Designing a minibinder for phosphoglycolate phosphatase

How does a small protein grip a surface where oily and charged side chains lie close together? This site on phosphoglycolate phosphatase from Eubacteriales offers leucine, phenylalanine and methionine among lysines, glutamates and exposed backbone. A binder has to cover the nonpolar groups without leaving the polar ones cut off from both water and a partner.

The target sequence is: MKHKAVIFDMDGTLVNSIYALTYSINNVLEKHGMEKISVEQCKLFVGNGIKELVRKAAGIDNPDDERLALYYGDMIDEYSRNWDFEMYVYDGITELLDFLKKNGIKLGVNTNKNENIAKLIVDKYFPGYFSYMVGGRPSVPRKPDPAGALLIAEKFGVKPEECVYLGDSNVDIKTAKIANMYAAGALWGFRSREELLMAGADVVIEKPDELIKIFLNPS

The starting binder, 90 residues long, is: GKRRRFRLRITIKNIKFSGPVFAYVSLYNKSDDDDELSDRELDTDTFRVRAKDKKITINVTFTVDEDDVGDDVYVRVEVVDKDIKVIIYV

In silico complex, binder last:
Amino acid sequence: MKHKAVIFDMDGTLVNSIYALTYSINNVLEKHGMEKISVEQCKLFVGNGIKELVRKAAGIDNPDDERLALYYGDMIDEYSRNWDFEMYVYDGITELLDFLKKNGIKLGVNTNKNENIAKLIVDKYFPGYFSYMVGGRPSVPRKPDPAGALLIAEKFGVKPEECVYLGDSNVDIKTAKIANMYAAGALWGFRSREELLMAGADVVIEKPDELIKIFLNPS
Amino acid sequence: GKRRRFRLRITIKNIKFSGPVFAYVSLYNKSDDDDELSDRELDTDTFRVRAKDKKITINVTFTVDEDDVGDDVYVRVEVVDKDIKVIIYV
């Protein structure tokens, strides 16, 4: 097979985390006297890390605003307790992971979500599937910087062009393109086909099993 | 490489929004093709905005690598409250 690894985003790709994120951020917003946001509004903020989600949802323009440290701390506290609230694995993901693993394809996770919380999700929903994960950590720049994706490829001993990167947002597509990886857009997630294509996706797939075609018919 | 700055002020009038209002703003290279889906996103940002007297003003600055900028660029603005979505091209 031409491609030897798949790197997955987490939120909106492996798991639907939007209800847990919206629930947690709304508890923070309400605690501080702000109006709650909708699930659809929260989707606009996912993908750039939880601190950025808090900043955007709270309407804080300056990332150095002292309120952000307080609200982010509260969000971490909320989300650490509620990370799996109404969370589920998207239909077809487990079957895709089974196929890829059976065929010797290396499986990794690259997410801007805090790495400790991302590990809870992997341990609960995907035991035994992923060989390496890069979550949000101070030592690795956040997506769309390709550092996390390239680190995973290095750990797998594969070239970037041998990797398929599957994600549901323009941040993921940009990460893949910068890293010189095959960029696959997951339409079942949080962003539209138009946004994925216009970010540079090489393919946009509607169901997880459509990814298998890349490994059966390499072009 | 050399950086290029795009500054925009976008005003949307005569629309009644309810609850918190957010703007999703994206800068694109327009493709030579007539297919909008071939256009390439250069940058994007999201803002919480305040509606005042049925008016929204959005100020956005994008700084991008000049080598990435094509001959023709445009901005897409999506403004969303709990009930309404408005899309504008600039």

All structures and binding effects here are model predictions, and experiments might show otherwise. Mutations are always in the binder, and each variant is compared with the reference, the best design up to that point.

1. In the binder's third strand, D45 forms a salt bridge with target K56. Binder T46 rests on target F45 and has a backbone hydrogen bond to K56, while binder R48 bonds to the backbone of target A57 and lies against G59. What happens to affinity when D45W+T46E+R48Y is introduced? Predicted affinity falls sharply, and no reliable bound arrangement emerges. Trading polar links for bulky rings may spoil the strand's fit, though the three mutations cannot be judged separately.

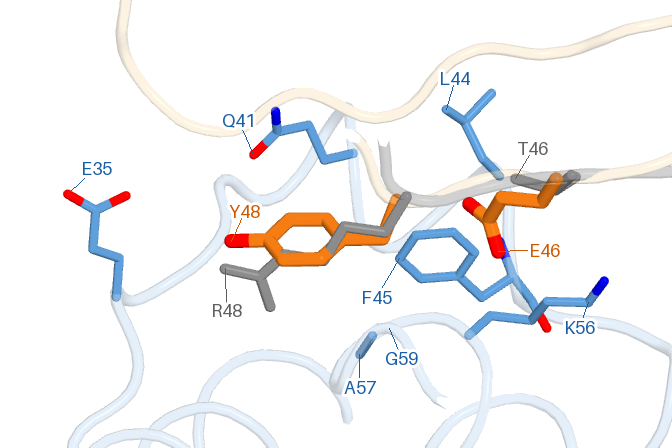
R48Y and T46E, overlaid on the earlier design's pose near target F45, K56, A57 and G59, with old side chains gray, new ones orange and target residues blue. Only one of the repeated predictions is pictured each time, with dashes for its possible hydrogen bonds; the description keeps to bonds found in a majority of the models.

2. Binder P20, in the second strand, sits against target E35 and has a backbone hydrogen bond to target Q41. Does binding get worse or better with P20W? Much worse, the prediction says. The binder can no longer be placed with confidence, which suggests that a spot suited to compact proline has no room for tryptophan.

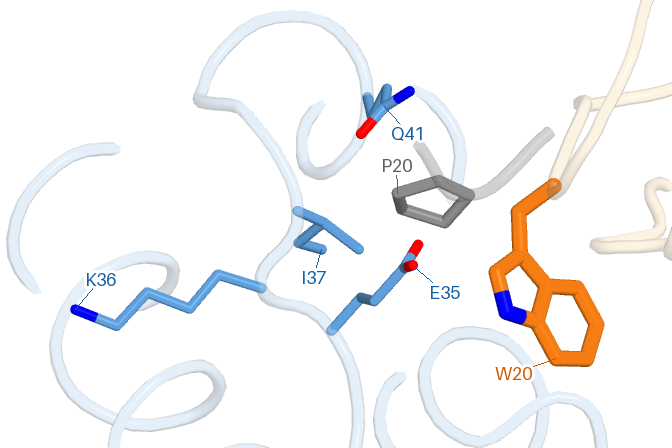
P20W beside target E35, K36, I37 and Q41.

3. Binder S38 is a loop residue without a lasting contact, T44 grazes target N170, and T46 rests on target F45. Does S38N+T44S+T46A hurt binding? No, it is predicted to help, and this variant becomes the reference. S44 now hydrogen-bonds to target N170. A46 touches target L44 as well as F45 and keeps the backbone bond to K56, while binder V80 also reaches L44. Removing two branched side chains may let the strand settle closer, but the credit belongs to the set.

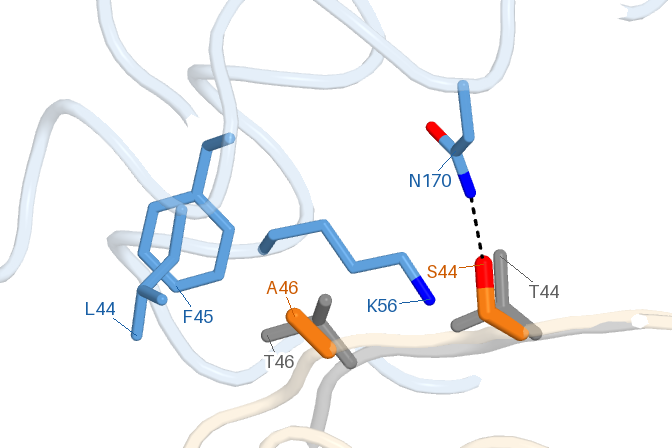
T46A and T44S with target L44, F45, K56 and N170.

4. Binder R40, in the third strand, lies against target G200. Would one anticipate R40Y binding less well than the reference? Yes, far weaker binding is predicted. The tyrosine still meets target G200 and adds A199, so the contacts do not explain the drop. Arginine's charge or flexibility may matter here.

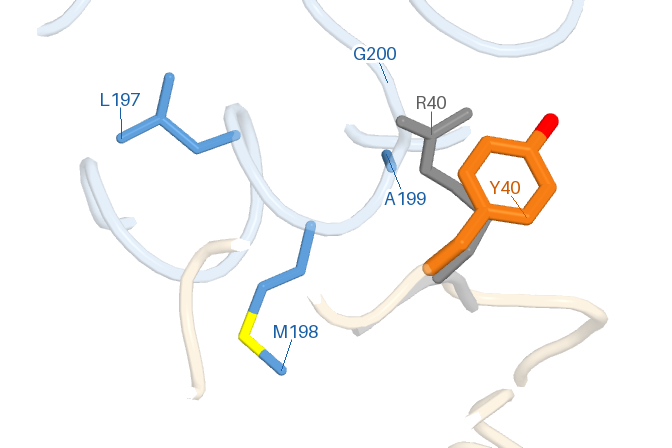
R40Y next to target L197, M198, A199 and G200.

5. Binder Y24, in the second strand, touches target L44 and hydrogen-bonds to E195. Binder R48 holds the target backbone at A57, and loop residue K82 skims target S38, E40 and Q41. Is Y24L+R48Y+K82L a tighter or a looser binder? Far looser, by prediction, with no dependable complex to inspect. R48Y also appeared in the first variant, which makes it a suspect, although neither variant isolates it.

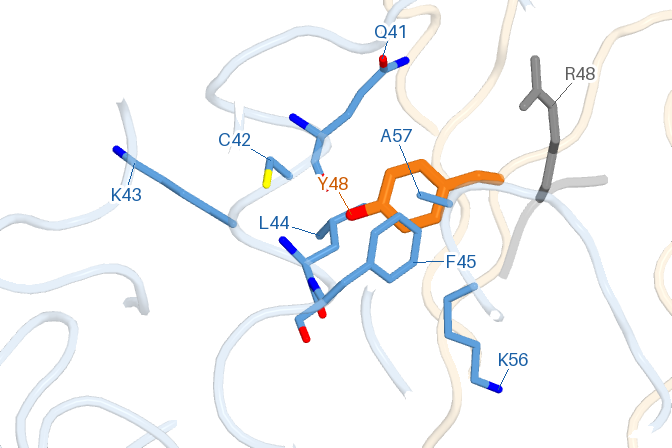
R48Y, overlaid on the earlier design's pose near target Q41, L44, F45, K56 and A57.

6. Binder P20 meets target E35, loop residue L37 leans on target E194, and A46 nestles against target L44 and F45. Is P20I+L37D+A46P a gain or a loss for binding? A large predicted loss, and the binder's placement becomes uncertain. Proline at 46 removes a backbone hydrogen-bond donor and could distort the strand, while aspartate at 37 would face a like charge. Either could contribute, as could losing P20.

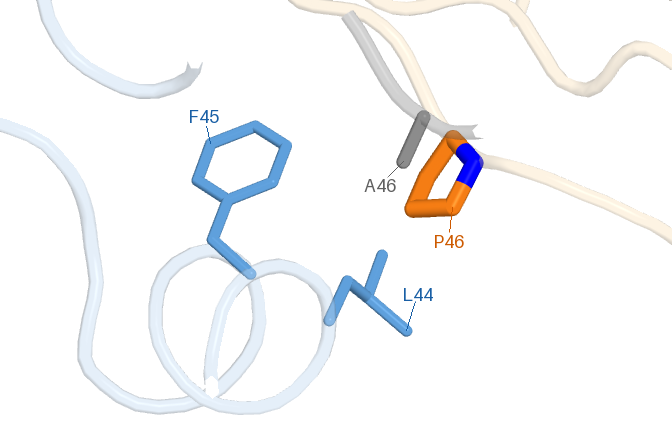
A46P with target L44 and F45.

7. Binder I15 sits in a loop and has no regular partner on the target. What happens to affinity with I15D? Computed affinity rises, and the mutation is carried forward. D15 makes no lasting contact either. Elsewhere, binder R48 gains a hydrogen bond to the backbone of target E35, and binder D81 gains one to target Q41 as P20 loses its own. The effect seems indirect, perhaps through a change in the loop's shape.

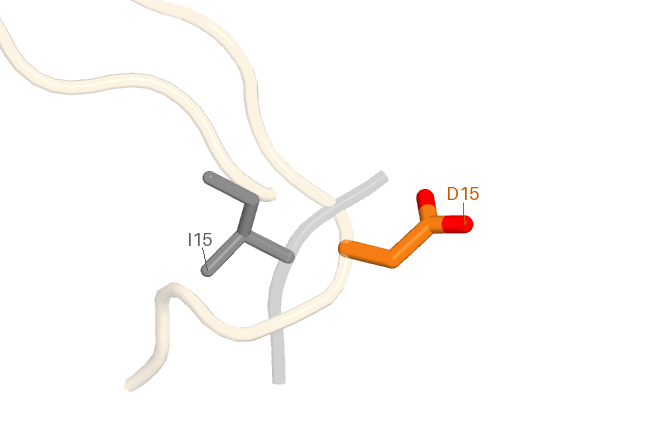
I15D, with no target residue close enough to draw.

8. Binder Y24 now hydrogen-bonds to target N170 and E195. Loop residue E36 only brushes target M198, and F47, in the third strand, brushes target F45 and K56. Does binding get worse or better with Y24S+E36P+F47Y? Better, according to the model, and this becomes the reference. S24 gives up the tyrosine's bonds and just reaches target L44, while P36 and Y47 keep the same light contacts. None of this explains the gain, though proline might stiffen the loop in a useful shape.

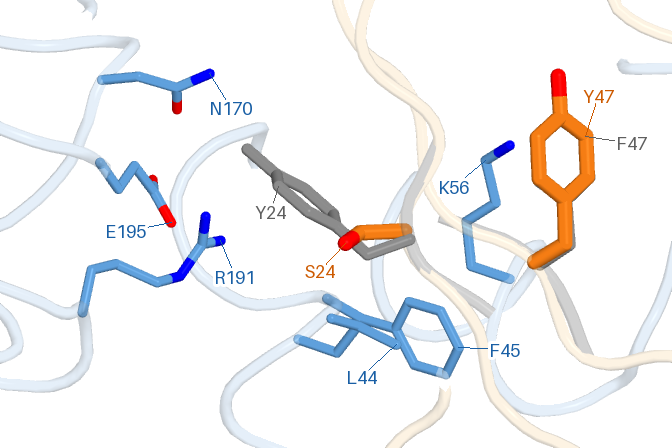
Y24S and F47Y among target L44, F45, K56, N170 and E195.

9. Binder S18 is another loop residue with no persistent contact. Does S18N hurt binding? Yes, predicted binding weakens, so serine stays. N18 finds no steady partner, and binder R48 loses its contact with target G59. A change in this loop may be passed along to the interface, by a route the contacts do not reveal.

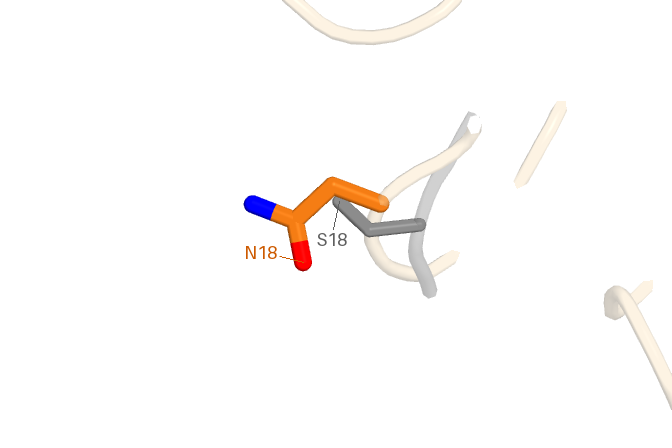
S18N, with no target residue near enough to show.

10. Binder F22, in the second strand, lies against target I37, Q41 and F45. S44 bonds to target N170, and A46 sits on target L44 and F45. Would one anticipate weaker binding from F22T+S44Q+A46E? Yes, much weaker binding is predicted. Q44 keeps its bond, and E46 even forms salt bridges with target K56 and R191. However, T22 trades target I37 for L44, and among other shifts binder R48 leaves target G59 and binder D81 loses target Q41. The new ion pairs probably cannot repay the removal of an aromatic ring and the placing of a charge against a nonpolar patch.

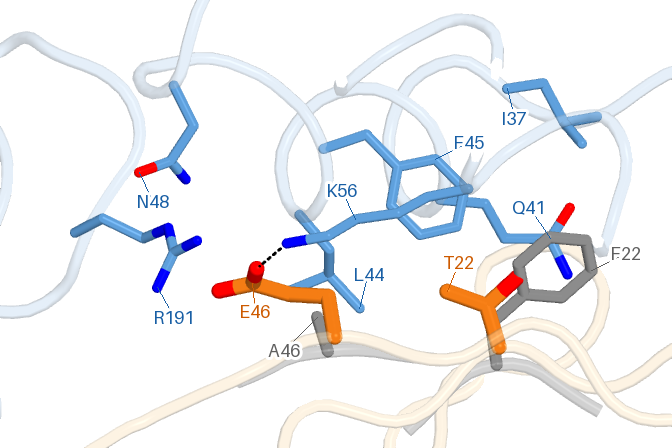
A46E and F22T with target I37, Q41, L44, F45, K56 and R191.

11. Binder Y89, in the sixth strand, has no sustained contact with the target. Is Y89R a tighter or a looser binder than the reference? Tighter, as modelled, and it becomes the new reference. R89 also lacks a steady partner, and binder A46 loses its backbone bond to target K56, so the contacts leave this improvement unexplained.

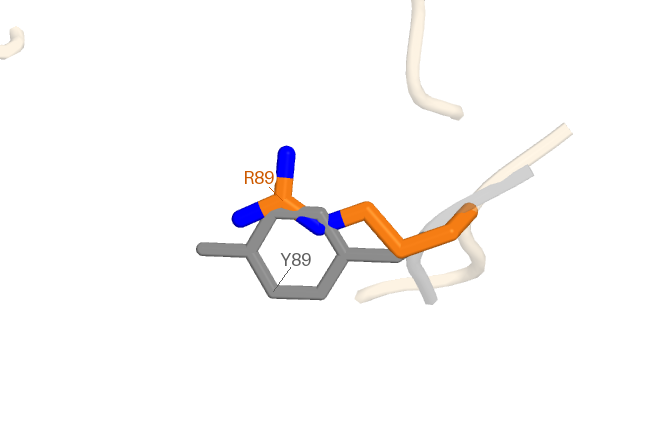
Y89R, with no target residue within drawing distance.

12. Binder E41, in the third strand, hydrogen-bonds to target N170, forms a salt bridge with target K174 and pairs backbone to backbone with target M198. P20 still meets target E35, and A46 target L44 and F45. Is P20R+E41Y+A46W a gain or a loss? A heavy loss in predicted binding, with no convincing docked structure. Tyrosine cannot supply the charge for the salt bridge, and the other mutations put large side chains where small ones fitted. Any of them could be responsible.

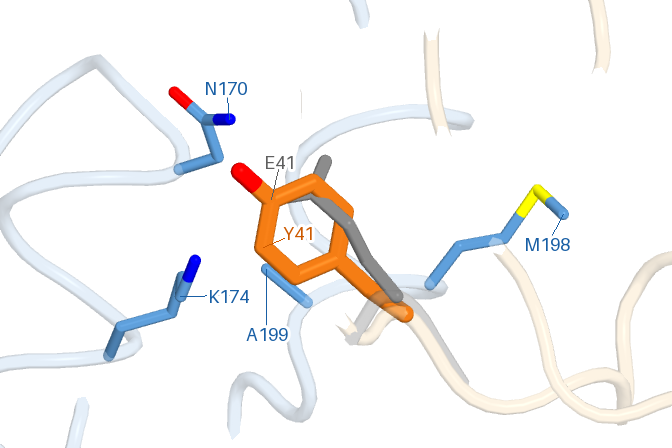
E41Y, overlaid on the earlier design's pose near target N170, K174, M198 and A199.

13. Binder K16 and K54 lie in loops and I87 in the sixth strand, all without stable target contacts. What happens to affinity with K16E+K54G+I87V? Predicted affinity holds about steady, and the reference is kept. The new residues do not engage the target either, which probably explains why even the changes in charge have little net effect.

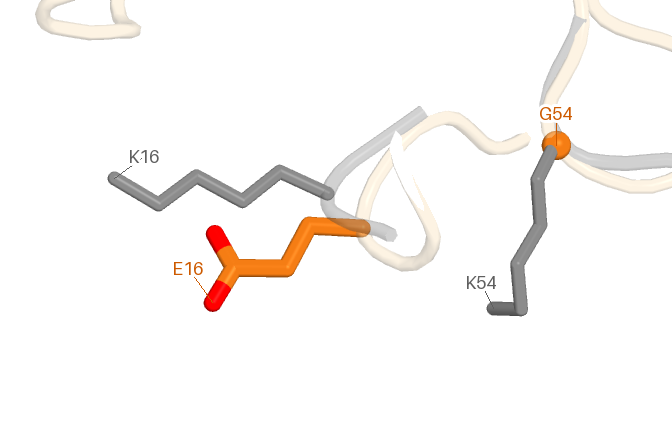
K16E and K54G, with no target residue close enough to appear.

14. Binder F22 spreads its ring across target I37, Q41 and F45. Does binding get worse or better with F22K? Far worse, by prediction, and the model settles on no trustworthy complex. This mutation stands alone, so the effect belongs to position 22. A flexible, charged lysine is presumably a poor substitute for a flat ring on this largely nonpolar surface.

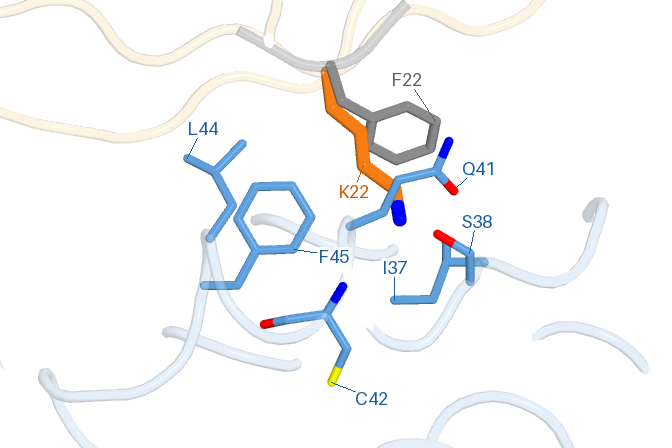
F22K, overlaid on the earlier design's pose near target I37, Q41, L44 and F45.

15. Binder F22 covers that same patch, L37 touches target E194 and M198, and Y47 lightly meets target L44, F45 and D61. Does F22T+L37Y+Y47I hurt binding? Yes, the model expects it to. T22 hydrogen-bonds to target Q41 and keeps F45 but loses I37. Y37 exchanges target M198 for L197, and I47 settles against target K56, G59 and D61. Binder D45 gains a salt bridge to target R55 but nears the like-charged E52. Binder A46 loses target L44, and R48 loses target A57 and G59. The interface appears to shift, plausibly in part because threonine cannot fill the ring's place.

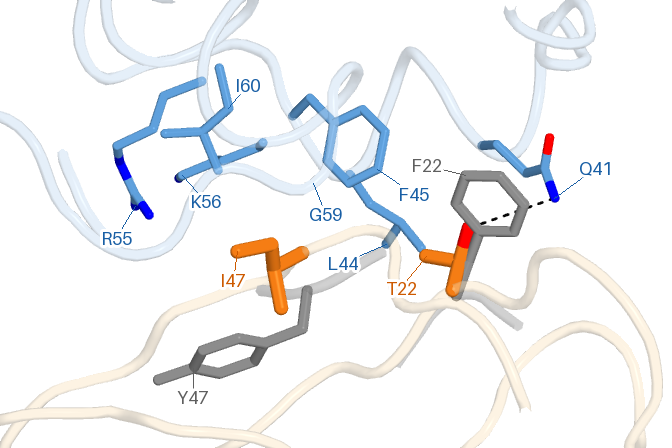
Y47I and F22T with target Q41, L44, F45, R55, K56 and G59.

16. Binder D39, in a loop, grazes target M198, and R40 lies along target A199 and G200. R48 bonds to the target backbone at E35 and A57 and touches G59. Would one anticipate D39I+R40L+R48E binding less well? Yes, much weaker binding is predicted, and no bound position can be assigned with confidence. Glutamate cannot donate hydrogen bonds to backbone carbonyls as arginine does, which is a likely cause, though losing R40 may contribute too.

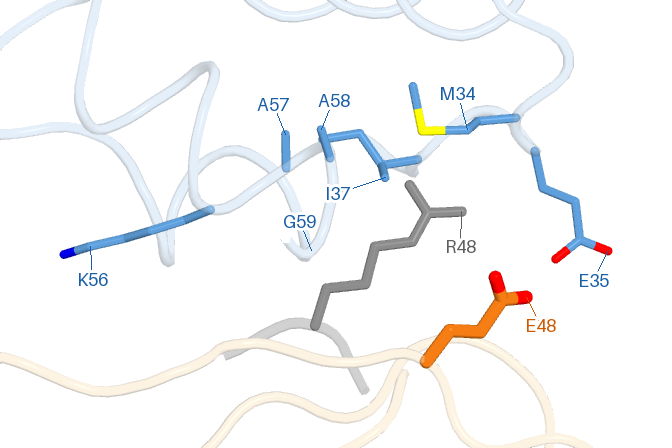
R48E, overlaid on the earlier design's pose near target E35, K56, A57 and G59.

The best design overall is variant 11, which carries I15D+Y24S+E36P+S38N+T44S+T46A+F47Y+Y89R. Its modelled interface is confident, and it is predicted to bind far better than the starting binder.

Its sequence is: GKRRRFRLRITIKNDKFSGPVFASVSLYNKSDDDDPLNDRELDSDAYRVRAKDKKITINVTFTVDEDDVGDDVYVRVEVVDKDIKVIIRV

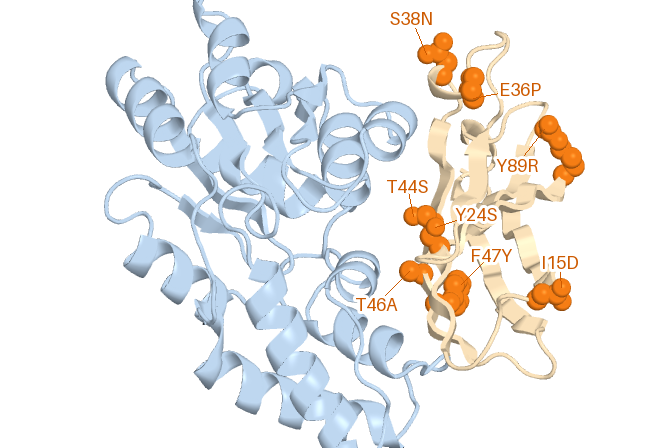
The whole final complex, with the target pale blue, the binder pale orange and the side chains that differ from the start as orange spheres.

What, then, does this target want? On the nonpolar patch formed by target I37, L44 and F45, the predictions favor an aromatic ring at binder position 22 and a small side chain at 46, supported by V80. They also prefer compact proline to tryptophan at binder position 20, against target E35. Binder Y28 and L37 cover a second nonpolar spot at target M198.

Around these patches, the predictions favor well-matched polar groups. Binder R48 bonds to exposed target backbone, and R40 lies along target A199 and G200. Acidic E41 and D43 pair with target K174, D45 with target K56, and small, polar S44 with target N170. Single mutations support the choices at 20, 22 and 40, while the others rest on combined mutations or on the modelled contacts alone.

The predictions argue against bulk, charge or proline at binder position 46, against lysine or threonine at 22, and against giving up the arginine at 40 or 48. Added salt bridges need not improve predicted binding when they come at the cost of nonpolar fit. Positions without steady target contacts also deserve attention, since the predictions favor aspartate at 15, serine at 18 and arginine at 89.